An antibody Fv against an MmpS family membrane protein

The surface this antibody covers is a patch of β-strands and neighbouring loops on an MmpS family membrane protein from Micromonosporaceae. It mixes hydrophobic side chains, polar groups and exposed backbone. All structures and binding effects described here come from computer prediction, not from experiments.

Target sequence, possibly a single domain: MKRVMATVLIGATVLLSGACGSGDGGKHGEITYEVSGESGATADVTRVLPPEEGGNSSVTFAAQKLPLSQNARISKGTFEVRATASKGAATCRIVVDGKEADKRTGAPGKEVTCKATVAES

Starting Fv: VH: QVQLVQSGGEVKKPGASVKVSCKASGYTFTKFAISWVRQAPGQGLEWMGWIYPKNGKTNYEQKFQGRVTMTTDTSTGTAYMELRSLTSDDTAVYYCARSLAYVDGSDYPNPLDVWGQGTTVTVSS VL: DIQLTQSPDSLAVSLGERATINCKSSQSLASSYFGFYLIAWYQQKPGQPPKLLIYWANNQASGVPDRFSGSGSGTDFTLTISSLQAEDVAVYYCQQGYNKTLTFGGGTKVDIK

The two are predicted to dock like this:
């Protein structure tokens, strides 16, 4: 008996194209936060915000569809993303000016943390 | 399931007040700001203000300053919006909506990911 | 005050074709604090509350079909429906949150041609 194979991976692969800075040295100003996991997983995603008057803050996005990619403008400091997947393990990744600065995979059901420091040039 | 369930529709005379309730469930009520947005018949969306339940802080759109009061009851997970001195221009559907994210240590508004079903308020002379 | 101008006011598109909606802000929506452009897109069908589609310019909200995408920077932003479906007939709104306030665009009605 033939098994029906419905391979629907077309949409997920396209997320790596586009505005990713090539890391060609002249393009400061972009940091990308990526969170991935099992097909159909969601994640609570927390970004630690750069220092501001009154100290550090964080922003938390609940139940985000994975894969998630959020682009942000760079400032100096330490940037952090934390994620906990609804099922399976989460992988976080931070890209600074087109170059991978951190990538980590957590244990299933556990929070994973990625960090990057952007120094003065 | 994250839900916002609003009180039923109301008919009011000019000069009266209306108080709309918004019962939240399925999440930590005190962590997320609640905005109120209205829509007059055939018109676009008009933001009225937000309230942050953790500390009761509000930010009202200037048009509504002095006429609107937003409150919460954290023991029941309910937000309220009272609009006073009604005119026929206040005839609209009134929505409550929850902020997409919460910002620890700050009361910044952000996009609205969960909306109540709306409450129709009709002000007729 | 930040003003948002949506264009066009209405748009008719054949099923399966691309729909493009523009939103222009009177000033930059870039936030150094959040690191995003503080603009969102909503869909509203008759008799229903708005539904969040896209947040902070290009981030797809949970459960939103992949045919919806956002792009743009600075003052100019675009919502794209890559292959219009019958259920996409609605009014679409952009919304900014830059100054601790929320302002909506005037809306764009999308219909089947």
């Amino acid at each position: 008996m033939k098994r029906v194979m419905a391979t629907v991976l077309i949409g997920a692969t396209v997320l790596l194209s586009g505005a990713c800075g090539s890391g060609d040295g002249g393009k400061h100003g972009e940091i990308t936060y990526e969170v991935s996991g099992e097909s159909g997983a969601t994640a609570d995603v927390t970004r630690v915000l750069p220092p501001e008057e009154g100290g550090n803050s964080s922003v938390t996005f609940a139940a985000q569809k994975l894969p998630l990619s959020q682009n942000a403008r760079i400032s100096k400091g330490t940037f952090e993303v934390r994620a906990t997947a609804s099922k399976g393990a989460a992988t976080c990744r931070i890209v600074v000016d087109g170059k991978e600065a951190d990538k980590r995979t957590g244990a299933p059901g556990k929070e994973v943390t990625c960090k990057a420091t952007v120094a003065e040039s | 399931q994250v839900q916002l369930v609003q009180s039923g529709g109301e008919v009011k005379k000019p000069g009266a007040s209306v108080k709309v309730s918004c019962k939240a469930s399925g999440y930590t009520f005190t962590k997320f700001a609640i905005s109120w947005v209205r829509q007059a018949p055939g018109q676009g969306l008009e933001w009225m203000g937000w309230i942050y339940p953790k500390n009761g802080k509000t930010n009202y759109e200037q048009k509504f300053q002095g006429r609107v009061t937003m409150t919460t009851d954290t023991s029941t997970g309910t937000a309220y919006m009272e609009l006073r001195s009604l005119t026929s221009d206040d005839t609209a559907v009134y929505y409550c909506a929850r902020s997409l994210a919460y910002v620890d240590g700050s009361d910044y508004p952000n996009p609205l990911d969960v909306w109540g079903q709306g409450t129709t308020v009709t002000v007729s002379s | 005050d930040i003003q948002l101008t949506q264009s066009p006011d209405s748009l008719a598109v054949s099923l399966g074709e691309r729909a493009t909606i523009n939103c222009k802000s009177s000033q930059s929506l870039a936030s150094s604090y959040f690191g995003f452009y503080l603009i969102a897109w909503y869909q509203q069908k008759p008799g229903q509350p708005p539904k969040l589609l896209i947040y902070w310019a290009n981030n797809q909200a949970s459960g939103v079909p992949d045919r919806f995408s956002g792009s743009g920077s600075g003052t100019d932003f675009t919502l794209t429906i890559s292959s219009l479906q019958a259920e996409d007939v609605a009014v679409y709104y952009c919304q900014q949150g830059y100054n601790k306030t929320l302002t909506f665009g005037g809306g764009t009605k999308v219909d089947i041609k």

Binder residues are marked HC (heavy chain) or LC (light chain), and unmarked residues belong to the target. Numbering runs sequentially along each chain. At the start, CDR-H3 lies along the strand from S58 to F61. CDR-L1 reaches from R47 and L49 to R73, while CDR-L2 and the framework residue LC Y55 cover F61 and Q70. Each candidate is made from, and compared with, the current lead, initially this Fv.

1. Are HC Y102→L and LC Y55→T predicted to weaken the interaction with the target? Yes, they weaken it. In the current lead, HC Y102 rests against T60 and pairs with its backbone, while LC Y55 contacts F61 and hydrogen bonds to Q70. Losing both rings may remove too much contact surface, but the candidate cannot be placed reliably, and the two effects cannot be separated.

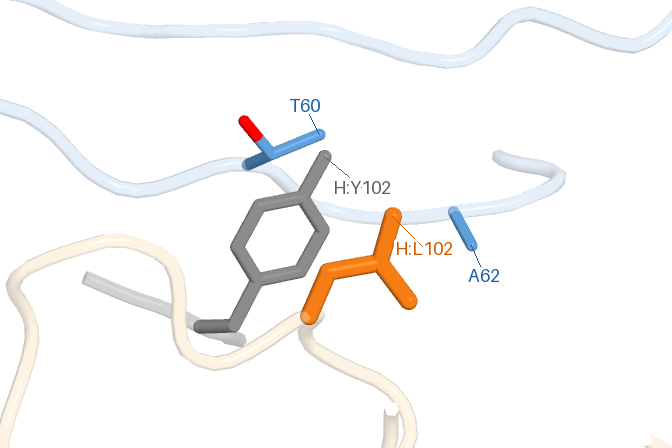
HC Y102→L near target T60 and A62, with the old side chain in gray, the new one in orange and target residues in blue. Throughout, dashed lines are the polar contacts of just the one model drawn; only those that persist from model to model count as bonds in the text.

2. What do LC F34→I and LC F36→V do to predicted binding? Nothing notable; it holds steady. LC I34 keeps the backbone hydrogen bond to R47 and the contact with L49, while LC V36 touches A72 instead of N71. Smaller hydrophobic side chains seem adequate here, but the current lead stays.

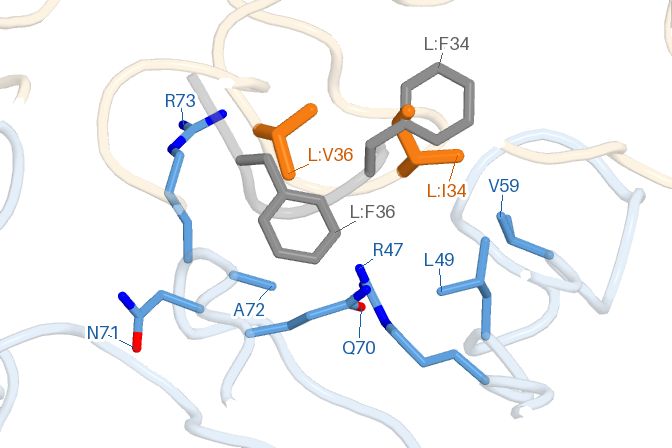
LC F34→I and LC F36→V among target R47, L49, N71 and A72.

3. Is the LC Y55→I variant predicted to strengthen or weaken binding? It is predicted to weaken it. Isoleucine gives up F61 and Q70 and only grazes Q64. LC F34 and LC F36 pick up V59 and F61 respectively, but HC L100 loses F61 and LC G35 loses its backbone bond to R73. A short, branched side chain appears unable to fill the ring's place.

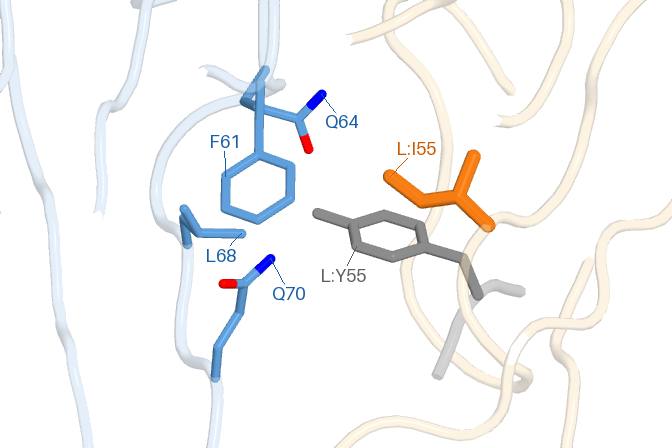
LC Y55→I with target F61, Q64, L68 and Q70.

4. Does LC N59→R weaken the modelled interaction? Yes, by a large margin. The asparagine in CDR-L2 sits against Q70, and with arginine there, no dependable binding position emerges. A long, charged side chain may fit poorly beside this strand, though there are no contacts to confirm it.

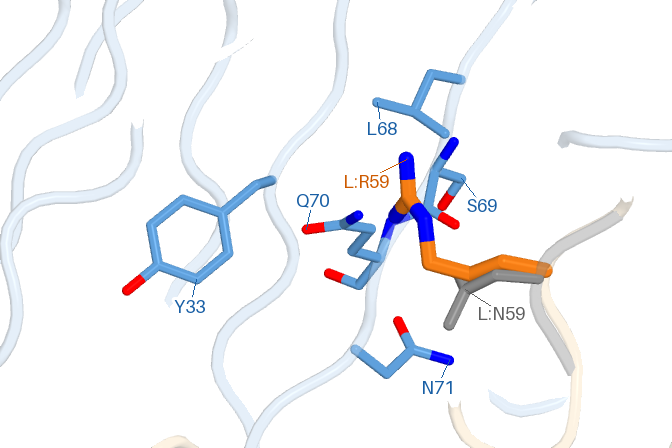
LC N59→R, overlaid on the earlier design's pose, near target S69, Q70 and N71.

5. What does HC A101→T do to computed binding? It weakens it. Threonine keeps alanine's contact with F61 and adds V59, but LC Y33 loses its contact with E52 and its hydrogen bond to S57. Extra bulk against this strand may disturb the fit elsewhere.

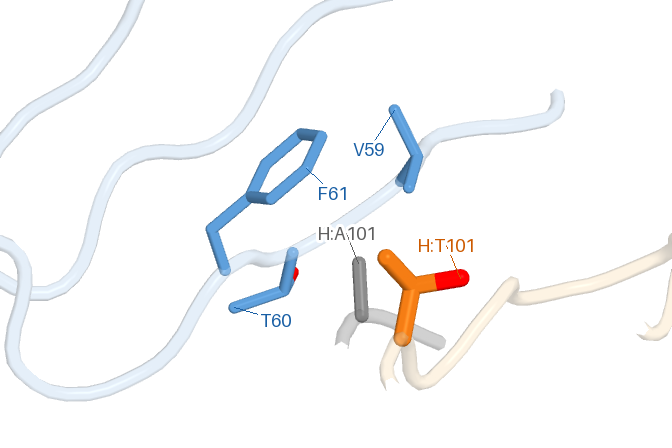
HC A101→T beside target V59, T60 and F61.

6. Are HC A101→L and LC Y33→N together predicted to strengthen or weaken binding? They are predicted to weaken it, and the model finds no convincing arrangement. One substitution enlarges the alanine facing F61. The other removes a ring that touches L49, E52 and S57 and hydrogen bonds to S57. Either could be responsible, and the starting Fv remains the current lead.

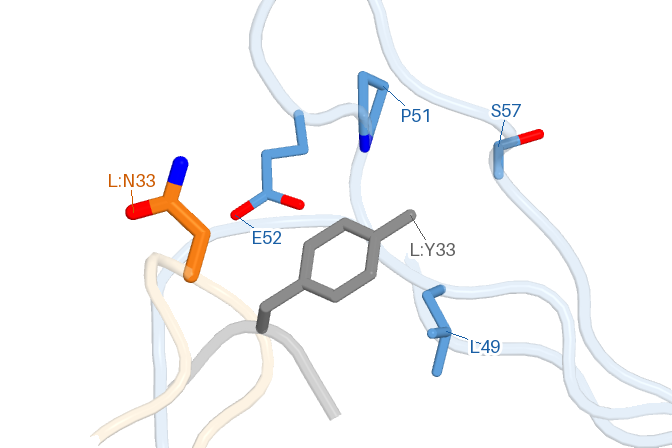
LC Y33→N near target L49, P51, E52 and S57.

7. Is LC Y55→F expected to weaken the interaction? No, the predicted interaction tightens, and this candidate becomes the current lead. Phenylalanine cannot make tyrosine's hydrogen bond to Q70, but it lies against both F61 and Q70. The binder shifts, and LC Y33 leaves L49. Given the isoleucine result, the flat aromatic ring seems to be what counts, with the hydroxyl dispensable.

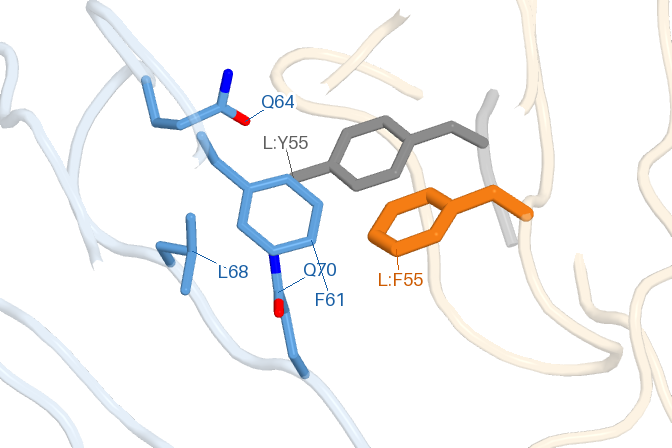
LC Y55→F with target F61, Q64, L68 and Q70.

8. What does HC Y102→F do to predicted binding? It weakens it sharply. Phenylalanine keeps both the backbone pairing and the contact with T60, although the binder moves and LC N59 loses Q70. These contacts do not explain so large a drop. Removing a tyrosine hydroxyl can evidently help at one position and hurt at another.

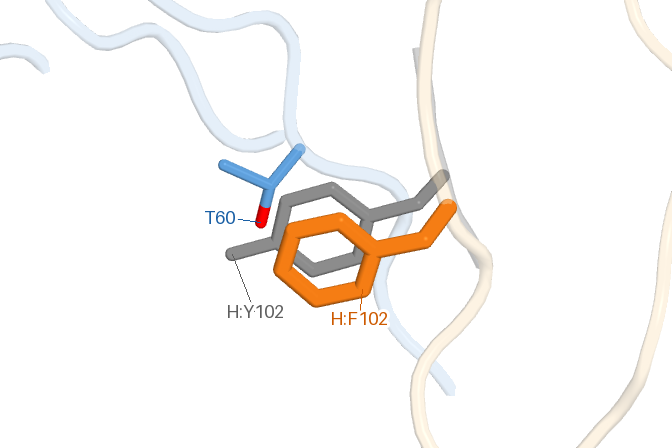
HC Y102→F beside target T60.

9. Is the LC Y33→R variant predicted to strengthen or weaken binding? It is predicted to strengthen it, and it becomes the current lead. In a shifted pose, arginine keeps the contact with E52 and the hydrogen bond to S57, while giving up tyrosine's close fit against S57 and a backbone bond to E52. Positive charge near the acidic E52 may help, though no salt bridge is seen.

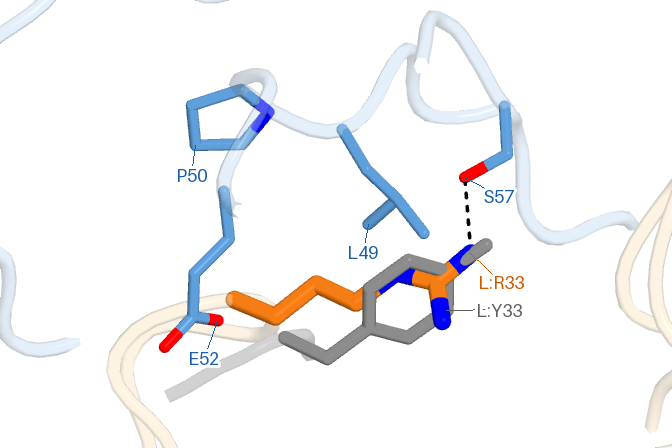
LC Y33→R with target L49, P50, E52 and S57.

10. Does LC N59→Q weaken the computed interaction? Yes, it does. By now LC N59 hydrogen bonds to the backbone of N71, and glutamine keeps that bond while also touching Q70. The binder shifts, LC S62 gains a bond to the K65 backbone, and LC F55 loses Q70. As with arginine, extra length seems unwelcome, here perhaps because it displaces the neighbouring ring.

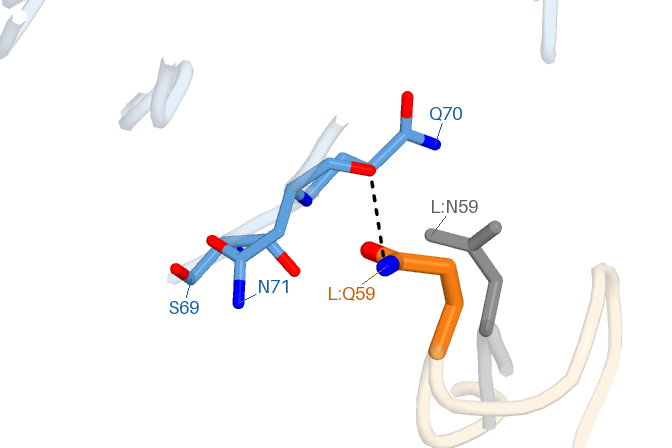
LC N59→Q beside target S69, Q70 and N71.

11. What does HC D104→A do to modelled binding? It weakens it. The backbone pairing with S58 survives, LC W56 gains V59, and LC F36 loses R47. The aspartate side chain has no clear contact to lose, so the cause is uncertain, but a polar group may suit this spot beside a serine.

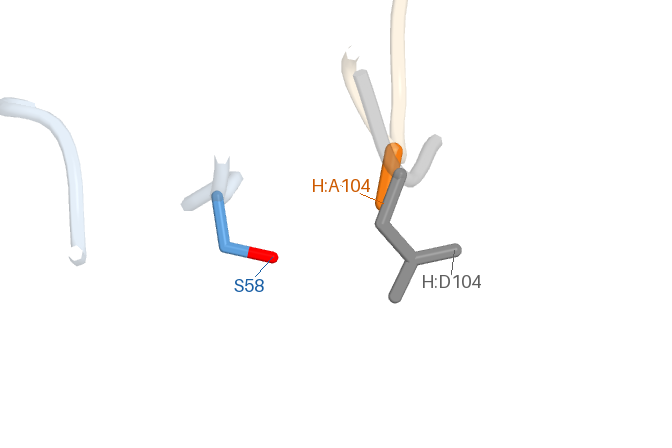
HC D104→A beside target S58.

12. Are HC Y102→N and LC G35→W together predicted to strengthen or weaken binding? They are predicted to weaken it. Tryptophan keeps glycine's backbone bond to R73 and spreads over L49, P50, R73 and F79. Asparagine still pairs with the T60 backbone but no longer rests against that residue. The pose shifts, and LC F36 loses R47. Given candidate 8, the missing tyrosine is a plausible cause, but tryptophan is not tested alone.

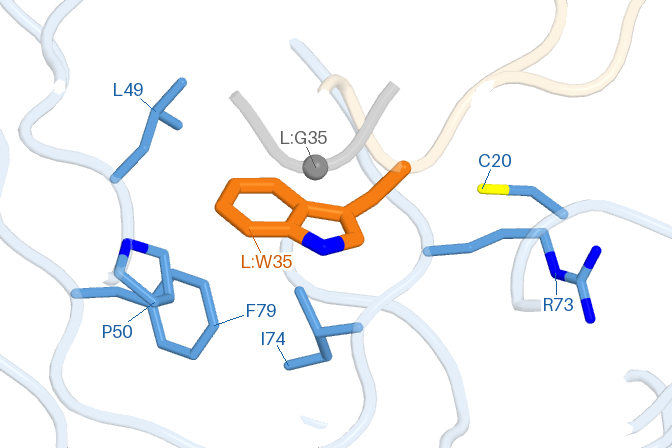
LC G35→W among target L49, P50, R73 and F79.

13. Are LC R33→M and LC F34→V expected to weaken the interaction? Yes, they are. Methionine loses the E52 contact and the S57 hydrogen bond, merely brushing L49, S57 and V59. Valine keeps the backbone bond to R47 but no longer reaches L49. As the binder shifts, LC F36 trades R47 for R73 and LC W56 gains V59. Both substitutions seem to loosen the hold of CDR-L1, in unknown proportions.

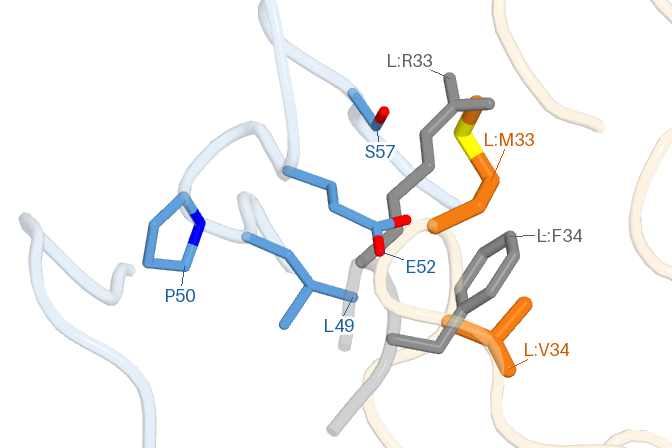
LC R33→M and LC F34→V near target L49, P50, E52 and S57.

14. What do HC D104→S and LC G35→H do to predicted binding? They strengthen it, and both are carried into the current lead. Serine keeps the backbone pairing with S58 and adds hydrogen bonds to its backbone and side chain, which alanine's methyl group cannot make. Histidine keeps the backbone bond to R73 and settles against P50 and F79. Elsewhere, LC F36 moves from R47 to R73, LC W56 gains V59, and LC N58 bonds to E30. Neither substitution can be credited alone.

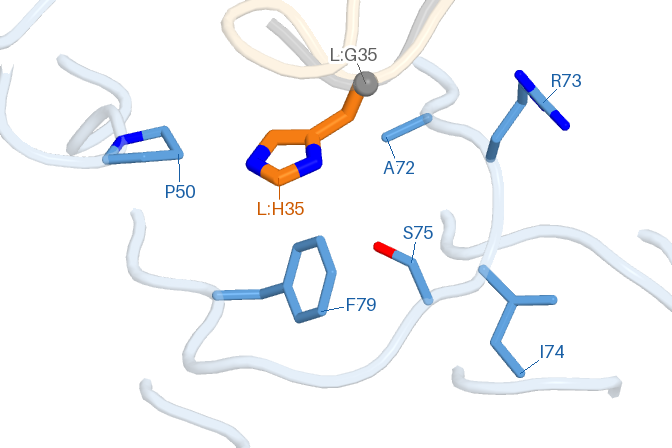
LC G35→H among target P50, R73, S75 and F79.

15. Are HC V103→I and LC S31→R together predicted to strengthen or weaken binding? They are predicted to weaken it greatly. Isoleucine touches V59 as valine does, and arginine, replacing a serine with no lasting contact, only skims E52. The binder shifts, and LC W56 gains R47 while LC F36 loses N71 and R73. That loss may matter, but it cannot be traced to either substitution.

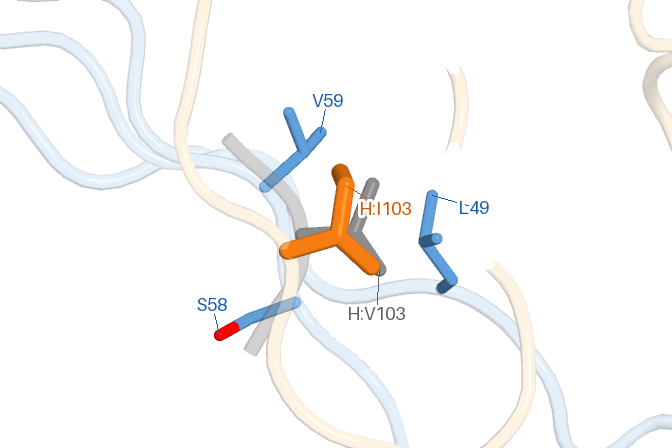
HC V103→I with target L49, S58 and V59.

The best design is candidate 14, carrying HC D104→S, LC Y33→R, LC G35→H and LC Y55→F. Its predicted binding is far better than that of the starting Fv, and its modelled interface is moderately confident.

Final Fv: VH: QVQLVQSGGEVKKPGASVKVSCKASGYTFTKFAISWVRQAPGQGLEWMGWIYPKNGKTNYEQKFQGRVTMTTDTSTGTAYMELRSLTSDDTAVYYCARSLAYVSGSDYPNPLDVWGQGTTVTVSS VL: DIQLTQSPDSLAVSLGERATINCKSSQSLASSRFHFYLIAWYQQKPGQPPKLLIFWANNQASGVPDRFSGSGSGTDFTLTISSLQAEDVAVYYCQQGYNKTLTFGGGTKVDIK

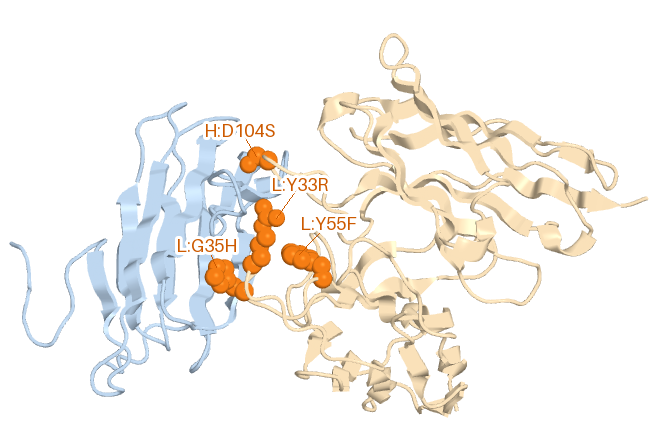
The whole final complex, with the target in pale blue, the binder in pale orange and side chains that differ from the start as orange spheres.

What does this target want from a binder? Along the strand from S58 to F61, the predictions favor backbone pairing through HC Y102 and HC S104, with HC L100, HC A101, HC V103 and LC W56 covering the hydrophobic V59 and F61. They favor keeping tyrosine at HC 102 and a small alanine at HC 101. A small polar residue appears to suit HC 104, though serine is tested only alongside LC H35.

On the light chain, they favor phenylalanine at LC 55 against F61 and Q70, a short asparagine at LC 59 beside N71, and arginine at LC 33 near E52 and S57. LC H35 covers P50 and F79 while its backbone holds R73. LC 34 and LC 36 tolerate isoleucine and valine together, at least in the starting Fv.

The predictions argue against losing the ring at LC 55, replacing HC Y102 even with phenylalanine, lengthening LC 59, enlarging HC 101 or putting alanine at HC 104. A substitution that adds local contact can still lower predicted binding, so each needs judging across the whole interface.